Mutating a nanobody against transcription elongation factor GreAB

Target, GreAB from Betaproteobacteria (possibly a single domain): MNTTLSNTERMLTEIDYFRLSKLDKLSYPIELEDGLDAAEVVDSAEIPDDVVTMNSLFVIADDTTGHRTQLRLCYPGNAAPAQGNISVLSPAGASMLGLRCGAIASWRSLQGEVRFARIVELLFQPEAAGDYSL

Starting nanobody: QVQLQESGGGLVQPGGSLRLSCAASGFTDDIVLMRWYRQAPGEEREFVAFIFWSLPKLNYADSVKGRFTISRDNGKNTLYLQMNSLKPEDTAVYFCVALLLNLQDSWGQGTQVTVSS

Predicted starting complex, target first:
């Protein structure tokens, strides 16, 4: 079997995919555009509980320093970066959408540097709690 | 405001085929995607497949991949499930389910599929 999709390793629920499709595509960072094109879309009831979905609360680790940060992935209207609520339209947020624990997100900073973070732990996933429309 | 009517169920021998249909009527412009679910007696309902009405994604449960094909007919507002290589464990009531723009589901009444020698 071709392992290319497993190497891209992105999985989205059908509801997240639909909601993201309603955002202005001109606002998409390249990370989101690539992520949506490559993603396997699954029924919300079937998503593994260790996948970063919209409104998930999760922990990342800086690949260089090991420093851990708690983040929530959110739609743009709910972004509050000082509180760890990062927009899915940010390069960092877009790069983390749909990744499983253990995966490494990569994105390009405003300065053009490639940045990396590992998804360490999911603290809350709406779908695992039975909420498919949060 | 969307009504769903399934048809095409019946009795079939193992290894056989059936094609289920689901006719949608009413406010069909509200449909985001259509699903098939199934429920065997005494079991919880099980996802089978979905297809988006206007986005380019579909998927299947692992248990039916390679045997079942979901499709739709744009002109008839009709969802289909082609079921090949049927097994006794496919015996269930099959439900057509529409996800609507308000993110609520509309359910059909179901059609019985029985796979038995």
């Amino acid at each position: 079997m071709n392992t290319t999709l497993s190497n891209t390793e992105r999985m989205l629920t059908e509801i997240d995919y639909f909601r993201l499709s309603k955002l202005d595509k001109l606002s998409y960072p390249i990370e989101l555009e690539d992520g949506l094109d490559a993603a396997e879309v699954v029924d919300s009831a079937e998503i593994p509980d260790d996948v970063v979905t919209m409104n998930s609360l999760f922990v990342i680790a800086d690949d260089t320093t090991g420093h851990r940060t708690q983040l929530r992935l959110c739609y743009p209207g709910n972004a509050a970066p000082a509180q760890g609520n990062i927009s899915v339209l940010s390069p960092a947020g877009a790069s983390m959408l749909g990744l499983r624990c253990g995966a490494i997100a990569s994105w390009r900073s405003l300065q053009g540097e490639v940045r990396f973070a590992r998804i360490v732990e999911l603290l809350f996933q709406p779908e695992a709690a039975g909420d498919y429309s949060l | 405001q969307v009504q769903l009517q399934e048809s095409g169920g019946g009795l079939v021998q193992p290894g056989g085929s059936l094609r289920l249909s689901c006719a949608a009527s009413g406010f069909t412009d509200d449909i985001v995607l259509m699903r098939w679910y199934r429920q065997a007696p005494g079991e919880e309902r099980e996802f089978v497949a979905f297809i988006f009405w206007s986005l380019p994604k579909l998927n299947y449960a692992d248990s039916v991949k390679g045997r079942f094909t979901i499709s739709r007919d744009n002109g008839k507002n009709t969802l289909y499930l082609q079921m090949n290589s049927l097994k006794p464990e496919d015996t269930a009531v099959y439900f057509c389910v529409a996800l609507l723009l308000n993110l609520q589901d509309s359910w059909g009444q179901g059609t019985q599929v029985t796979v038995s020698s």

The site combined a target helix carrying E14, Y17 and F18 with a strand, E40 to V42, and the acidic D43 and E46 beyond it. Nanobody residues are numbered sequentially along the chain. All structures and outcomes here were computed, so they are plausible but untested. Each round mutated the reference, meaning the best design up to that point.

Round 1. The nanobody mutations L55F, K57V and L103F together underperformed badly in silico. In CDR2, L55 had rested on target Y17, F18 and S21, while K57 lay against Y17 and V41 and hydrogen-bonded to the backbone of D37 and A39. L103 in CDR3 only grazed the target. The variant had no reliable binding pose, leaving the responsible mutation unknown.

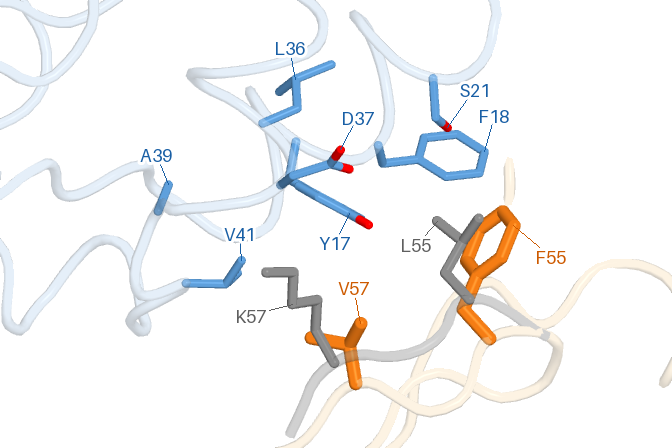
K57V and L55F near target Y17, F18, S21 and V41, with old side chains gray, new ones orange and target residues blue. Throughout, dashed lines are the polar contacts of just the one model drawn; the discussion ignores those that don't recur across predictions.

Round 2. R35Y with F52D fell far below the reference, with no dependable pose. R35 in CDR1 had formed salt bridges with target E14 and D43, and F52 in CDR2 had packed against E14 and Y17. Removing a positive charge and adding a negative one beside these acids probably suited the site poorly.

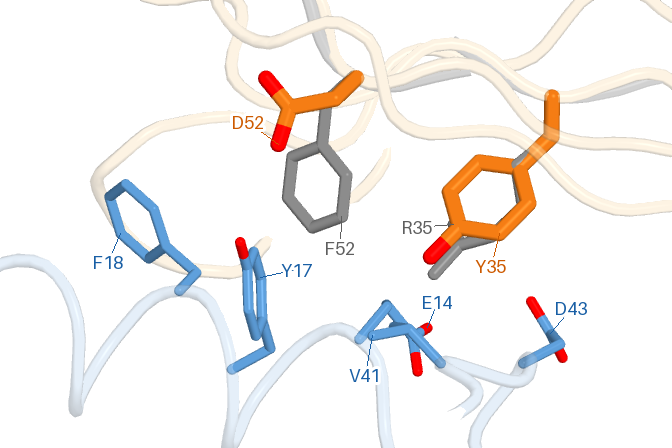
F52D and R35Y overlaid on the reference pose near target E14, Y17 and D43.

Round 3. Combining V32T, F52W and L103M also underperformed heavily and could not be placed with confidence. V32 in CDR1 had touched target F18. Threonine made that position more polar, while tryptophan needed more room than F52 beside target Y17. Either might have mattered.

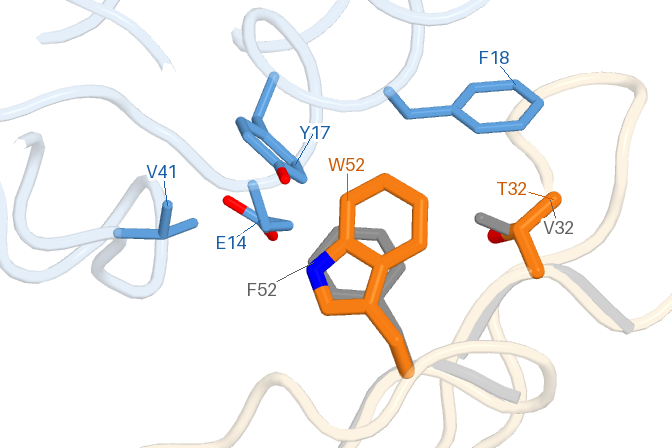
F52W and V32T overlaid on the reference pose near target E14, Y17 and F18.

Round 4. F52W and L103K produced another large drop and no settled pose. The repetition cast suspicion on tryptophan, although position 103 had changed both times, and lysine there may have been unwelcome near target R19.

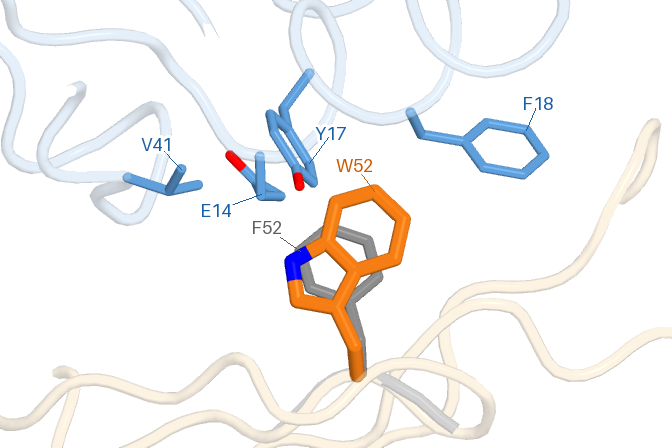
F52W overlaid on the reference pose near target E14, Y17 and F18.

Round 5. With L33F, R35Y and L101Y, the nanobody underperformed by a wide margin. L33 had packed against target E14, and L101 in CDR3 had brushed F18. No trustworthy pose emerged. As in round 2, tyrosine could not supply the charge of R35, and the added rings may have crowded the target helix.

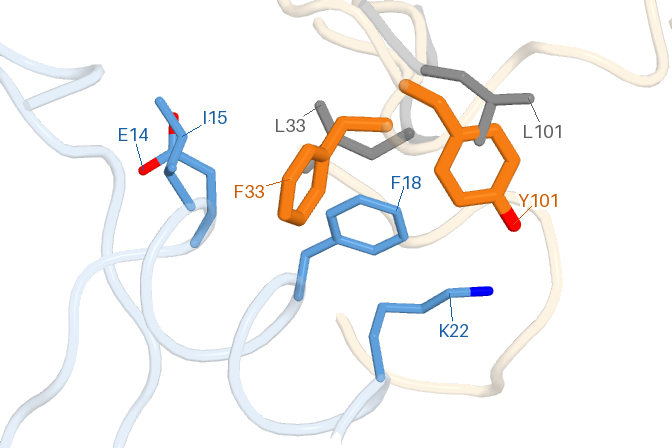
L101Y and L33F overlaid on the reference pose near target E14, I15 and F18.

Round 6. F50N, K57R and L99Y fared far worse than the reference, leaving the pose uncertain. F50 in CDR2 had covered target V41, V42 and D43, a surface that small, polar asparagine would probably cover poorly. However, arginine at 57 and a ring replacing L99, which skimmed target I15, could also have contributed.

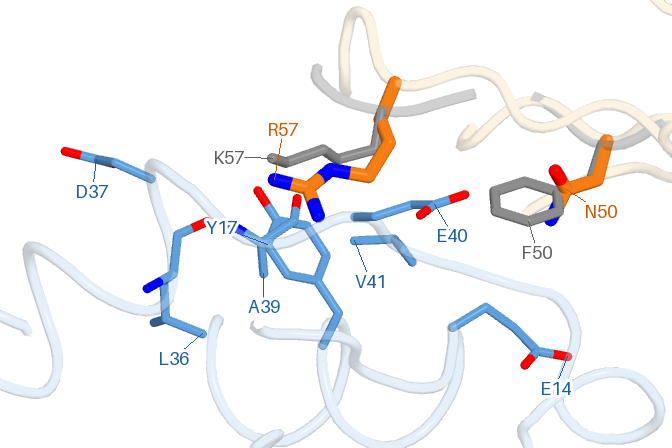
K57R and F50N overlaid on the reference pose near target Y17, D37 and V41.

Round 7. Pairing R35S with N59E caused severe underperformance, again without a credible pose. N59 in CDR2 had hydrogen-bonded to target E40 and the V41 backbone. Glutamate risked repulsion there, while serine gave up the salt bridges of R35.

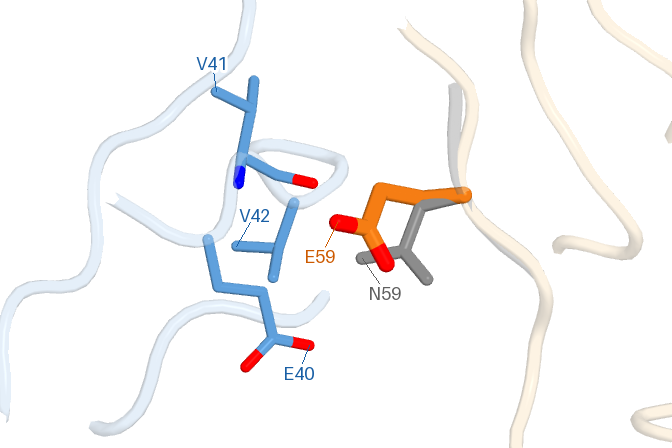
N59E overlaid on the reference pose near target E40, V41 and V42.

Round 8. F52M and L55Y underperformed, though less drastically. M52 packed on target Y17 and F18 but no longer on E14, and Y55 kept the leucine's partners. Elsewhere, nanobody L101 settled against target F18, while framework Y37 lost its hydrogen bond to D43. The losses may have outweighed the new packing.

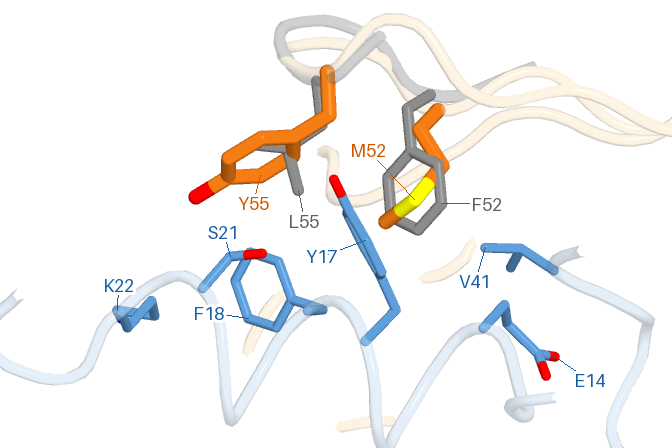
L55Y and F52M near target E14, Y17, F18 and S21.

Round 9. The set L33F, F52W and N59D came out far behind and lacked a convincing pose. It enlarged both nanobody side chains packing on target E14 and put an acid beside E40. Crowding and repulsion were both plausible.

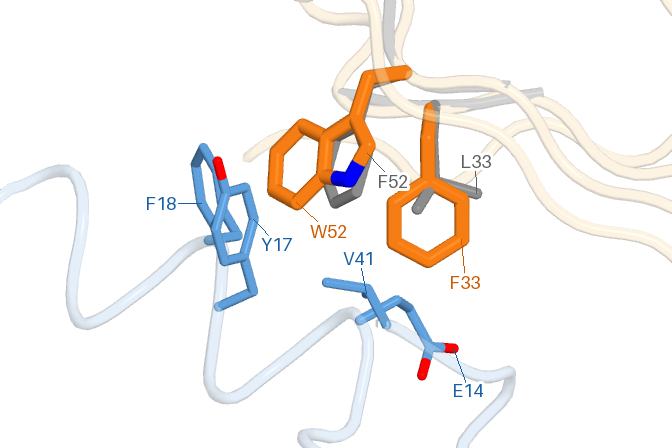
F52W and L33F overlaid on the reference pose near target E14, Y17 and F18.

Round 10. F50K with L103F underperformed sharply, and no firm pose was found. Lysine offered a charge near target D43 but removed the ring over V41 and V42, suggesting that packing mattered more here. L103F, also present in round 1, was an alternative culprit.

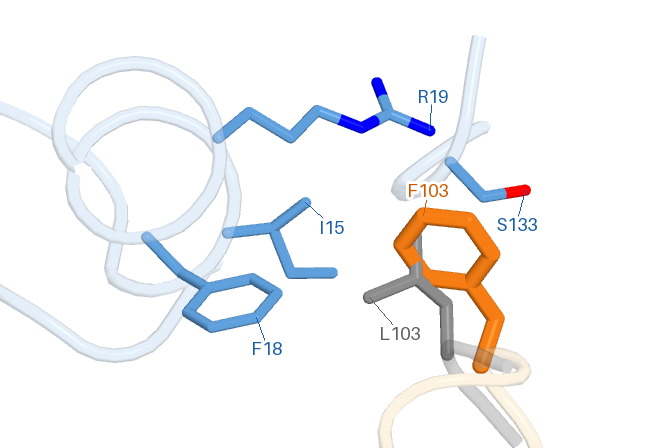
L103F overlaid on the reference pose near target I15, F18, R19 and S133.

Round 11. D29S and S54N performed about the same as the reference. Neither the CDR1 position nor the CDR2 position contacted the target consistently, before or after. The starting nanobody remained the reference.

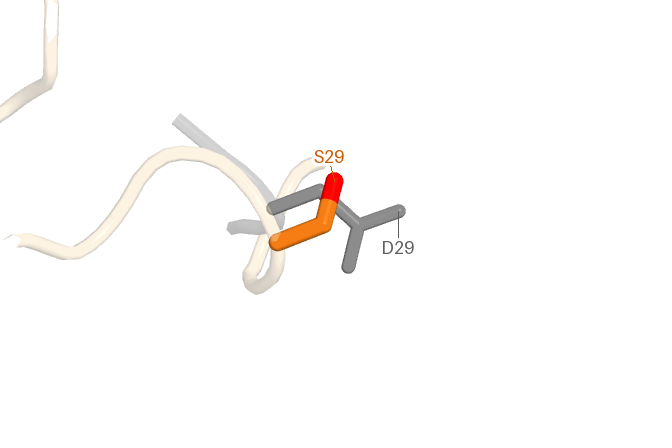
D29S, with no target residue close enough to be drawn.

Round 12. R35K with K57V outperformed the reference in silico and replaced it. K35 kept the salt bridges to target E14 and D43 and also packed against E14. V57 stayed against Y17 and V41 without the lysine's backbone hydrogen bonds, which thus appeared dispensable. Nanobody F52 gained packing on target F18, and L103 on I15, while L55 came away from the helix. Neither mutation could be credited alone, but K57V was evidently tolerable despite round 1.

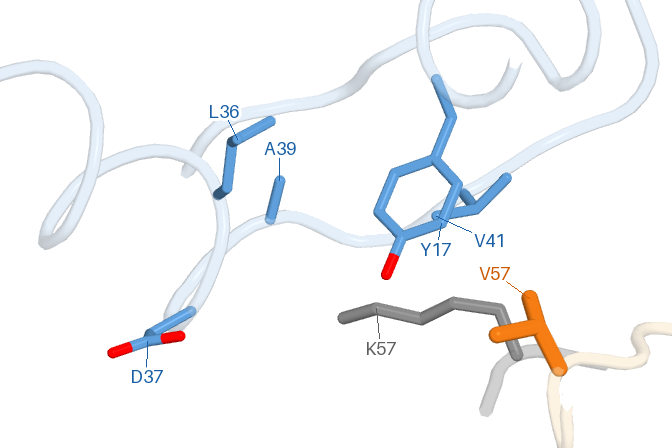
K57V near target Y17, D37, A39 and V41.

Round 13. F50M and L101Y underperformed the new reference. M50 kept the phenylalanine's partners, now target E14 and V41 to D43, and Y101 packed on F18. Nanobody Y37 gained packing on D43, but F52 lost its contact with F18. Tyrosine may have competed with F52, or flexible methionine may have fitted less snugly than a ring.

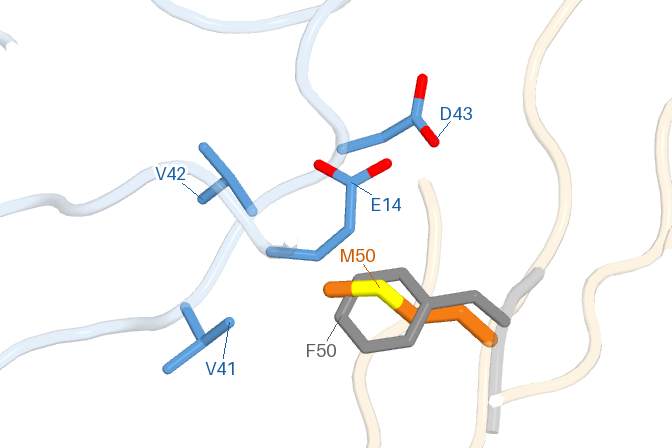
F50M near target E14, V41, V42 and D43.

Round 14. D29S plus L33I outperformed the reference, and both were carried forward. S29 made no lasting target contact, and I33 packed on E14 as leucine had, so the contacts did not explain the gain. Since D29S had been part of a neutral pair in round 11, isoleucine's shape was the likelier cause, though unproven.

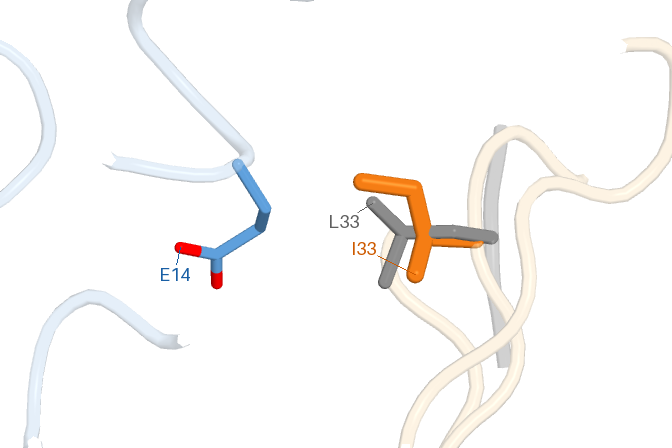
L33I beside target E14.

Round 15. V32A, N59H and L101E together outperformed the reference and were kept. H59 retained the hydrogen bond to the target V41 backbone, exchanged the one to E40 for one to E46, and packed on V42. A32 still touched target F18, and E101 now packed against it, presumably through its methylene groups, while nanobody L103 lost that contact. Histidine's broader reach along the strand was a plausible contributor, but was not tested alone.

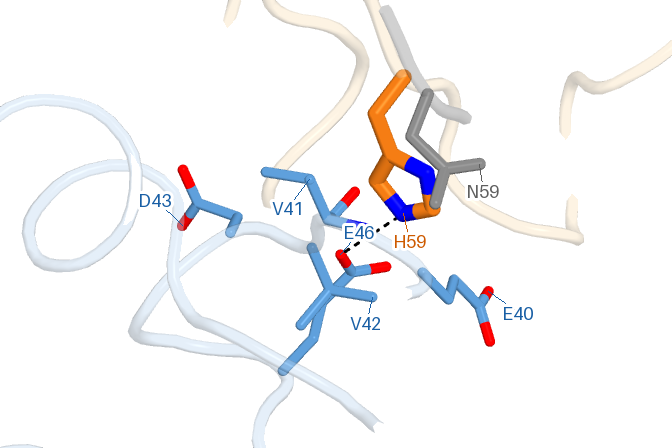
N59H near target E40, V41, V42 and E46.

The best design carried D29S, V32A, L33I, R35K, K57V, N59H and L101E, and far outperformed the starting nanobody in silico, with a confidently predicted interface.

Final nanobody: QVQLQESGGGLVQPGGSLRLSCAASGFTSDIAIMKWYRQAPGEEREFVAFIFWSLPVLHYADSVKGRFTISRDNGKNTLYLQMNSLKPEDTAVYFCVALLENLQDSWGQGTQVTVSS

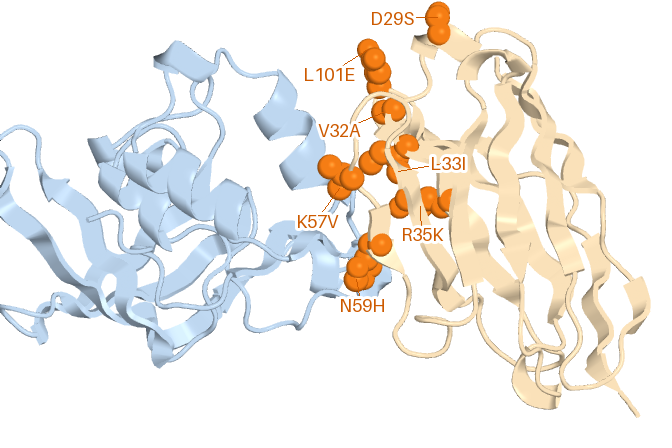
The final complex, target pale blue and nanobody pale orange, with side chains that differ from the start as orange spheres.

For this target, the predictions favor a positive charge at nanobody position 35, with lysine bridging target E14 and D43, supported by framework Y37 bonding to D43 and F47 packing on D43 and E46. They favor phenylalanine at 50 over the target strand and at 52 against E14, Y17 and F18. Compact aliphatic residues suited 32, 33 and 57, and histidine at 59 offered both hydrogen bonding and packing. In CDR3, L99 and L103 covered target I15, while E101 lay on F18.

The predictions argue against removing the charge at 35, replacing either phenylalanine, placing acids at 52 or 59, or adding aromatic bulk at 33 or 103. Because every round combined mutations, these cautions describe patterns rather than isolated effects.